# Nanobody design against a DUF2283 protein

## The target and its site

The target is a DUF2283 domain-containing protein from the Microgenomates group, and the binder is a 118-residue nanobody.

Target sequence: MKVHYDENEDILMIELARKKIDDSYEVDHGFVSVSEKGEPVLVEIFKASEFFKRESKVLPREIKQKFFANF

Starting nanobody: QVQLVESGGGLVQAGGSLRLSCAASGSISRIRFMGWYRQAPGKERELVAAIHTGEGWTYYADSVKGRFTISRDNAKNTVYLQMNSLKPEDTAVYYCAAGPAFLQRDYWGQGTQVTVSS

Modelled complex:
Amino acid sequence: MKVHYDENEDILMIELARKKIDDSYEVDHGFVSVSEKGEPVLVEIFKASEFFKRESKVLPREIKQKFFANF
Amino acid sequence: QVQLVESGGGLVQAGGSLRLSCAASGSISRIRFMGWYRQAPGKERELVAAIHTGEGWTYYADSVKGRFTISRDNAKNTVYLQMNSLKPEDTAVYYCAAGPAFLQRDYWGQGTQVTVSS
Repeated sequence: MKVHYDENEDILMIELARKKIDDSYEVDHGFVSVSEKGEPVLVEIFKASEFFKRESKVLPREIKQKFFANF
Repeated sequence: QVQLVESGGGLVQAGGSLRLSCAASGSISRIRFMGWYRQAPGKERELVAAIHTGEGWTYYADSVKGRFTISRDNAKNTVYLQMNSLKPEDTAVYYCAAGPAFLQRDYWGQGTQVTVSS
């Protein structure tokens, strides 16, 4: 699992697998991209800085660090 | 192999409108996102608008919300950017980009110049 933050677009990318993306589906804060067999490959979280500011008020610190610790 | 061809740029007075087109051809079966970036002289390229080819999802930069509209013609594999209420700050080279995921921008057009005079 690889995590990358794109500062220019404010998007957090989480690569779940090294497979070709066949399709993508909208979720609350971005997109989940899947392989031909429907396996999760990539998660893109939009407006990630707003997500962290909002969630830092209500989320335990250890959950935030676990989510982004591999960055 | 994907080719993106932009058209529709030009010179327009402030307050005017332009419509940009980006036609995609080639091996497009896995293209899920198309969008527009712009780059003004001396500035970084910035995302303007994007659209998901299979869903009704769209994205707009804050600087263009309410003035620009992205749309898609499924039959022609073409994406449009309708630019209304243009400002001199919108002056830039506009690039079409496409890929299988929002930030996997594998393919780029050569750009089309938009110049907005005051």

The site lies mostly on the target's strands, where hydrophobic I11, M13, F31, L42 and F46 sit among acidic D6, D22, D23, E26 and E44. Loop residues such as E9, K20 and I21 also contribute. Numbering is sequential along each chain and follows no antibody scheme.

All structures and outcomes here are computed predictions, plausible but unchecked by experiment. Each candidate carries substitutions in the nanobody and is compared with the incumbent, the best design so far.

## The F31 patch and the surface around M13

The first candidate makes F33H in CDR1, where the phenylalanine rests against target F31. It comes out behind in the prediction, and the model cannot place it reliably. Histidine is smaller and more polar, so it probably makes a poorer partner for the target's hydrophobic ring.

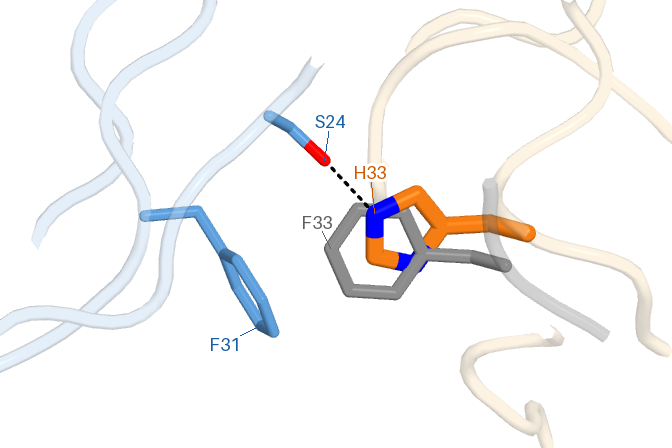
F33H beside target S24 and F31, with the old side chain in gray, the new one in orange and target residues in blue. Throughout, dashed lines are the polar contacts of just the one model drawn; only those that persist from model to model count as bonds in the text.

L103P alters a CDR3 leucine that touches target D6, I11 and M13 and forms a backbone hydrogen bond to target E44. The substitution is predicted to be tolerated, and the incumbent stays. Proline, which lacks a backbone NH, keeps only the M13 contact, while binder R30 leaves target K20. The contacts do not explain why these losses cost so little.

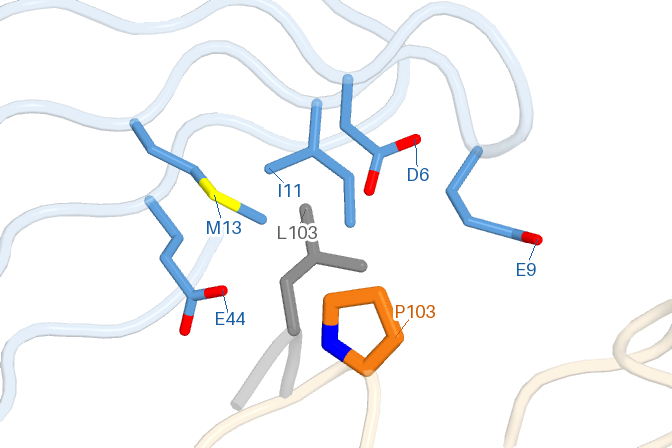
L103P with target D6, E9, I11, M13 and E44.

In CDR2, H52L replaces a histidine that hydrogen-bonds to target S24 and lies against target F31. Predicted affinity falls, with no dependable pose. Leucine offers hydrophobic surface but no side-chain hydrogen bond, which suggests that the polar link matters.

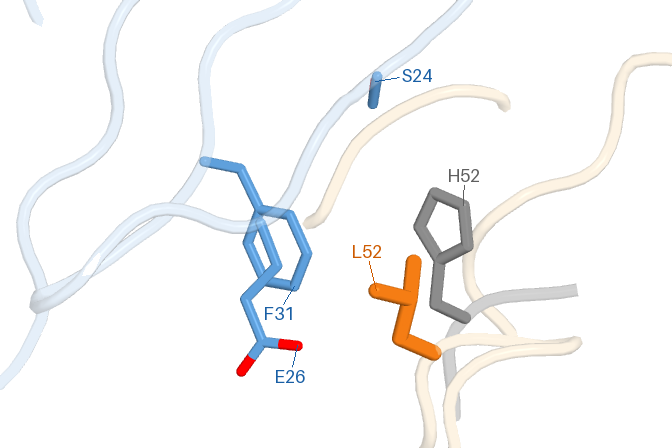
H52L with target S24, E26 and F31.

## CDR3 and the strand face

The next candidate combines R30K, A101V, F102L and L103Q. Binder R30 touches target K20, and A101 grazes target I21, S33, L42 and E44. Binder F102 covers target I11 and F46, L103 meets target D6, I11 and M13, and both hydrogen-bond through their backbone to target E44. The set is predicted to be damaging, and its placement is uncertain. Losing the ring at 102 may contribute, but no substitution is isolated.

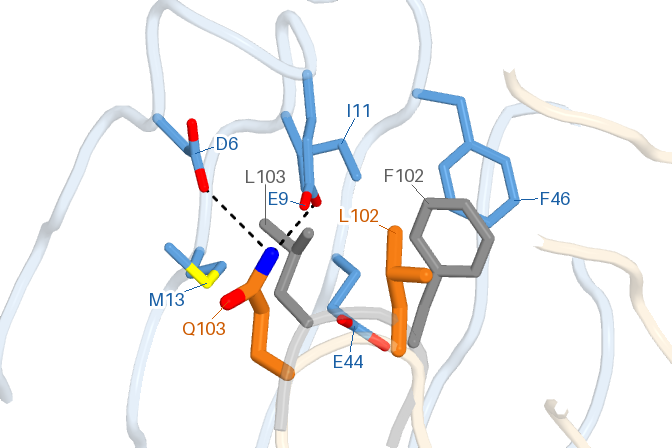
L103Q and F102L with target D6, E9, I11, M13, E44 and F46.

R30D, P100L, A101D and F102N change three of the same positions, plus a proline that sits against target I21. This candidate comes out behind in the prediction, without a trustworthy pose. An aspartate near target E44 and an asparagine facing target I11 and F46 both look ill suited, though the blame cannot be divided.

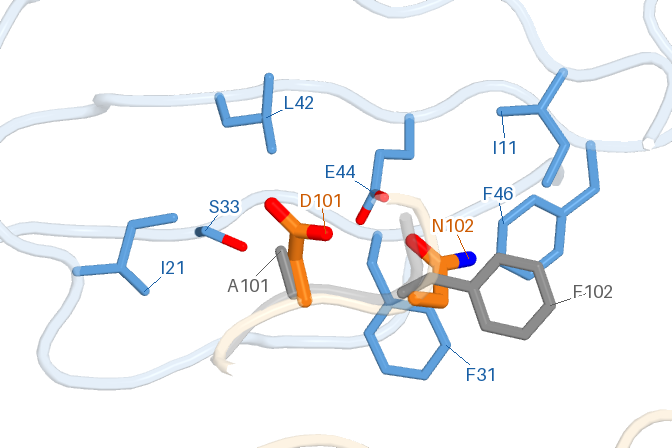
F102N and A101D, laid onto the earlier design's pose, with target I11, I21, F31, S33, L42, E44 and F46.

Back in CDR1, F33S swaps the ring that meets target F31 for a small hydroxyl side chain. Predicted affinity drops, and the docking is unresolved. As with histidine, the likely cost is lost hydrophobic contact.

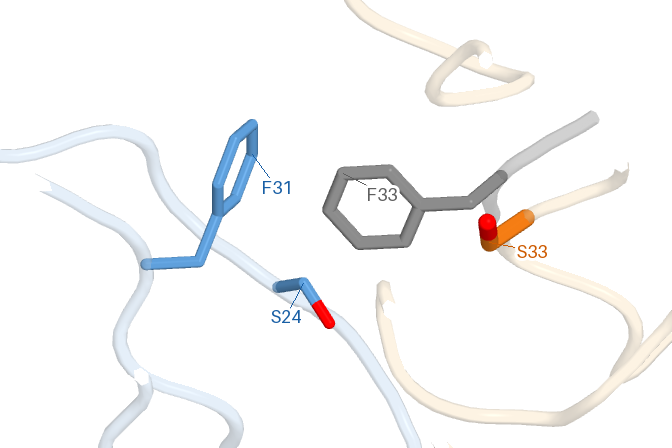
F33S with target S24 and F31.

L103K puts a positive charge in place of the leucine touching target D6, I11 and M13. The prediction is essentially level, so the incumbent stays. No reliable pose shows whether lysine reaches the nearby acids. Together with the proline result, this suggests that leucine is not essential here.

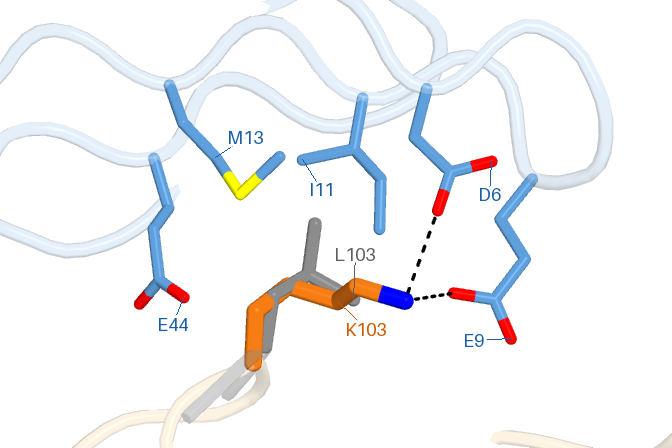
L103K with target D6, E9, I11, M13 and E44.

Q104L changes a CDR3 glutamine that only brushes target I21 and L42. The substitution is predicted to be advantageous, and this candidate becomes the incumbent. Leucine settles against target L42, probably because a nonpolar side chain covers that surface better than an amide does.

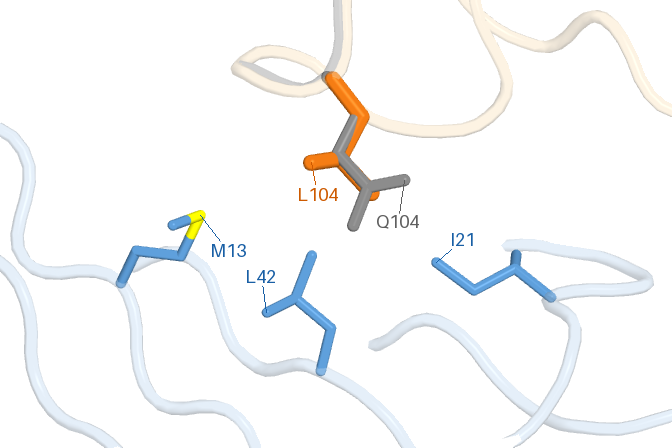
Q104L with target M13, I21 and L42.

## CDR2 and the aromatic patch

W57K replaces a CDR2 tryptophan that spans target E26, F31 and F46. It comes out behind in the prediction and has no settled pose. Lysine could in principle pair with E26, but a flexible chain probably cannot replace a flat ring against two phenylalanines.

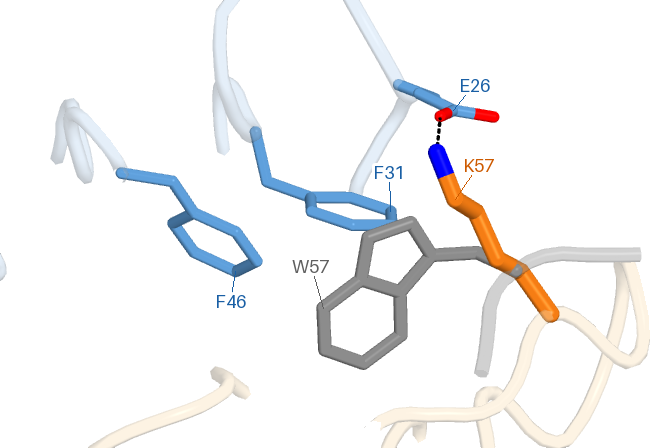
W57K with target E26, F31 and F46.

Another candidate joins R32Q, F33M, W57N and F102V. Binder R32 forms a salt bridge with target D23, while the three aromatics collectively touch target I11, E26, F31 and F46. Predicted affinity falls sharply, and no convincing complex emerges. Removing three rings and a charge together plausibly strips away much of the interface, though their separate costs are unknown.

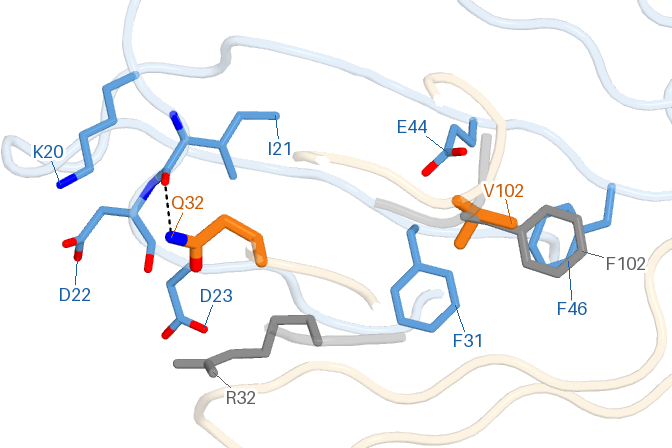
F102V and R32Q with target K20, I21, D22, D23, F31, E44 and F46.

F33W, W57S, P100Y and A101K come together next. Binder F33 and W57 share target F31, P100 touches target I21, and A101 lies lightly against target L42 and its neighbours. The combination is predicted to be severely damaging, with no credible placement. Ring loss at 57 and crowding at 100 and 101 are possible causes.

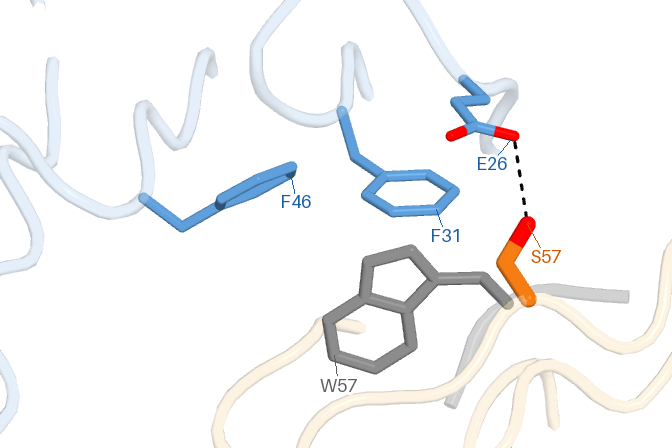
W57S with target E26, F31 and F46.

F33W alone enlarges the ring that contacts target F31. It comes out far behind in the prediction, again without a firm pose. Aromatic character alone evidently does not suffice, and the larger indole may fit poorly among its present neighbours.

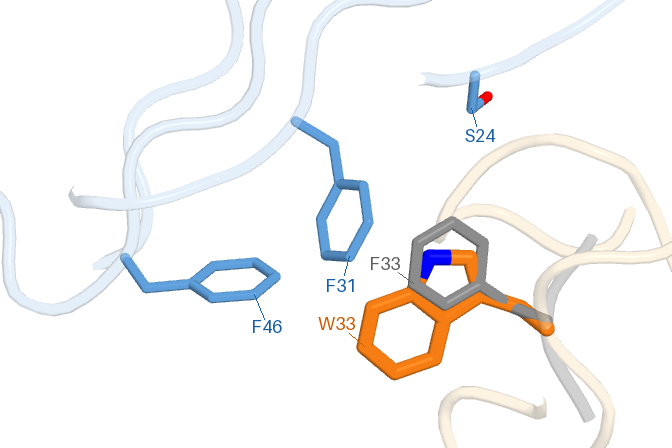
F33W with target S24, F31 and F46.

Y59P changes a CDR2 tyrosine that has no lasting contact with the target. Predicted affinity rises, and the candidate takes over as incumbent, retaining Q104L. Proline makes no steady contact either, but binder E55 gains packing against target F31 and gives up a hydrogen bond to the backbone of target E26. The effect is probably indirect, through the shape of CDR2.

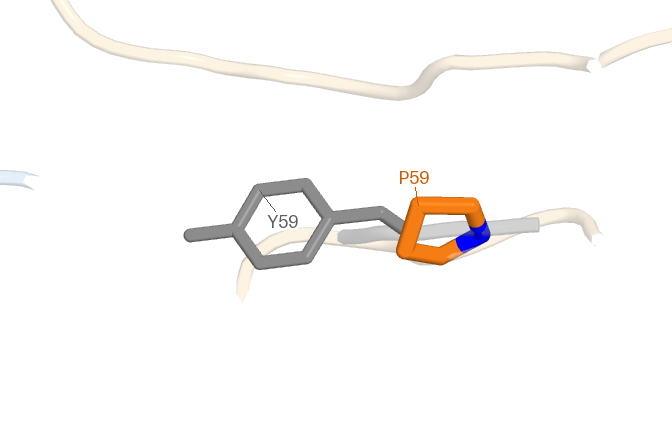
Y59P, with no target residue close enough to be drawn.

F33W is now tried with P59 in place, again replacing the phenylalanine next to target F31. The substitution is predicted to be damaging. This time the tryptophan can be placed, and it reaches both F31 and F46 on the target. The wider contact does not account for the loss; tight space among neighbouring side chains remains a possibility.

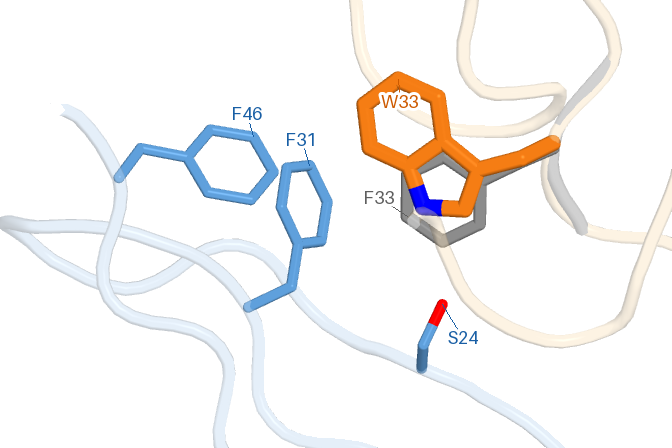
F33W in the P59 background, with target S24, F31 and F46.

The following candidate carries R30S, E55R, W57N and L104R. In the incumbent, R30 touches target K20, hydrogen-bonds to the backbone of target I21 and forms a salt bridge with target D22. Binder E55 lies against target E26 and F31, W57 spans those and F46, and L104 meets target L42. Predicted affinity falls steeply, leaving the pose undetermined. Any relief of repulsion between binder E55 and target E26 may be outweighed by lost hydrophobic contact at 57 and 104.

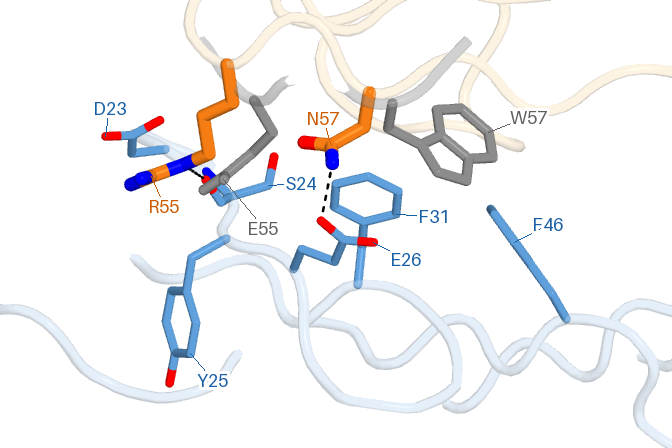
E55R and W57N with target D23, S24, Y25, E26, F31 and F46.

## CDR1 and the acidic edge

S29R lengthens a serine that makes no consistent target contact. The prediction barely moves, and the incumbent is kept. Arginine does form a salt bridge with target D22, but exposed ion pairs compete with water, and binder R30 already engages that aspartate.

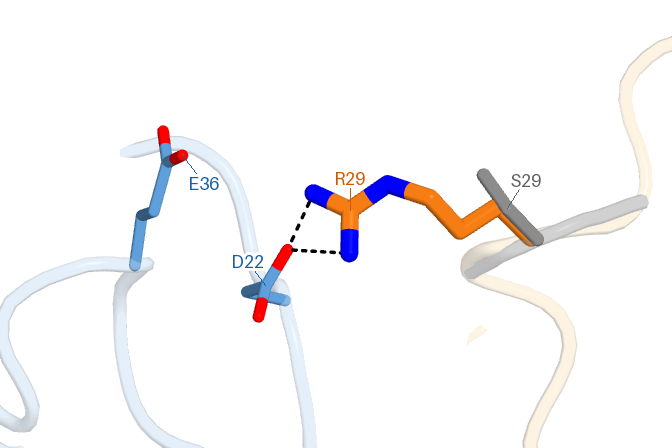
S29R with target D22 and E36.

R30S, now by itself, removes the arginine that contacts target K20, I21 and D22. It is predicted to be tolerated and is not carried forward. Serine only skims I21 and D22, while binder R105 gains a salt bridge with target E9. That bridge, along with less repulsion from target K20, may offset the losses.

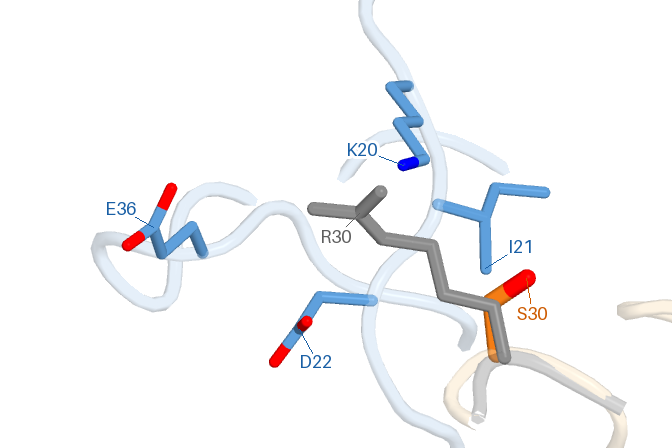
R30S with target K20, I21, D22 and E36.

R32V replaces an arginine that hydrogen-bonds to the backbone of target D22, lies against target D23 and pairs with its charge. The candidate comes out far behind in the prediction and cannot be docked with confidence. Short, nonpolar valine supplies neither polar interaction, a likely mismatch for this acidic edge.

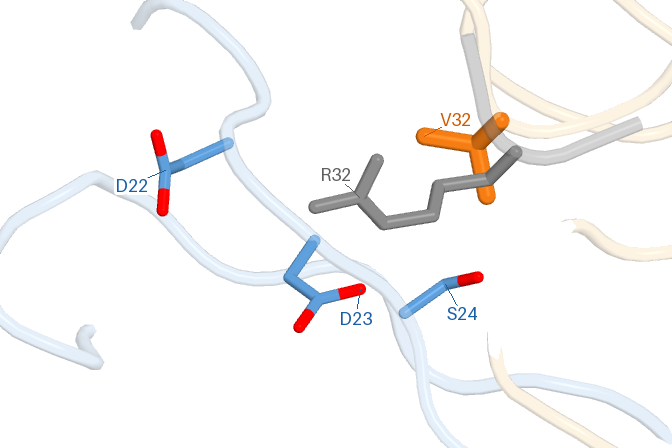
R32V with target D22, D23 and S24.

S29R, R32H, F33W and W57Y are then combined. Beforehand, binder S29 has no steady partner, R32 engages target D22 and D23, F33 touches target F31, and W57 spans target E26, F31 and F46. The combination is predicted to be advantageous and becomes the incumbent.

Binder R29 forms a salt bridge with target D22. H32 loses the bridge to target D23 but keeps its packing there and the hydrogen bond to the D22 backbone. W33 and Y57 each touch target F31 and F46. Since F33W alone is unfavourable in the prediction, the smaller ring at 57 may be making room for it. That pairing is not isolated, so the credit belongs to the whole set.

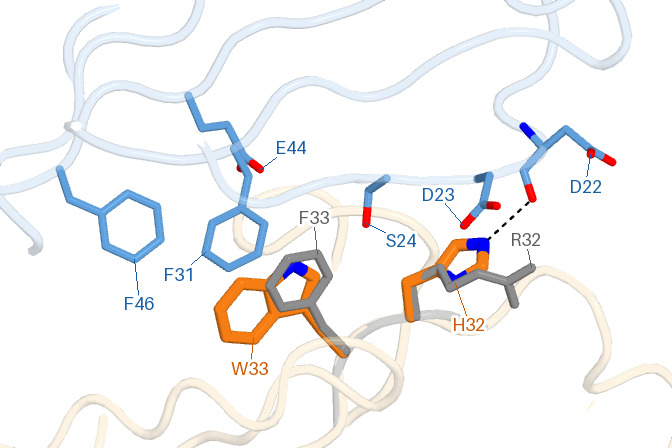
R32H and F33W with target D22, D23, S24, F31, E44 and F46.

## The assembled interface

The best design carries S29R, R32H, F33W, W57Y, Y59P and Q104L. It comes out far ahead of the starting nanobody in the prediction, although the modelled interface is only moderately certain.

Final nanobody: QVQLVESGGGLVQAGGSLRLSCAASGSIRRIHWMGWYRQAPGKERELVAAIHTGEGYTPYADSVKGRFTISRDNAKNTVYLQMNSLKPEDTAVYYCAAGPAFLLRDYWGQGTQVTVSS

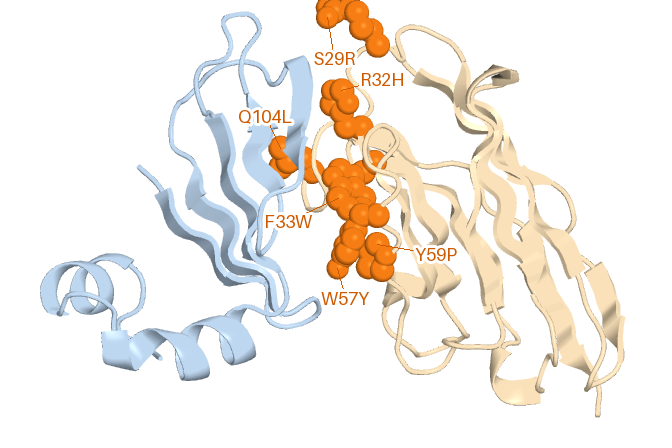
The final complex, with the target in pale blue, the binder in pale orange and side chains that differ from the start as orange spheres.

## What the target wants

The predictions favor aromatic side chains at binder positions 33 and 57, against target F31 and F46. Their sizes seem best chosen together, as tryptophan at 33 succeeds only in the set that includes Y57. Histidine at 52 both touches target F31 and hydrogen-bonds to target S24, and proline at 59 appears to help indirectly.

In CDR3, the predictions favor leucine at 104 against target L42. Keeping P100, A101 and F102, with its ring over target I11 and F46, is prudent, though these are only changed in combinations. Position 103 is more permissive.

At the acidic edge, binder position 32 appears to need a polar side chain that can hydrogen-bond to the target D22 backbone, as arginine and histidine do. Salt bridges from positions 29 and 30 look optional. The predictions argue against valine at 32, leucine at 52, and trading the hydrophobic rings at 33 and 57 for smaller polar or charged side chains.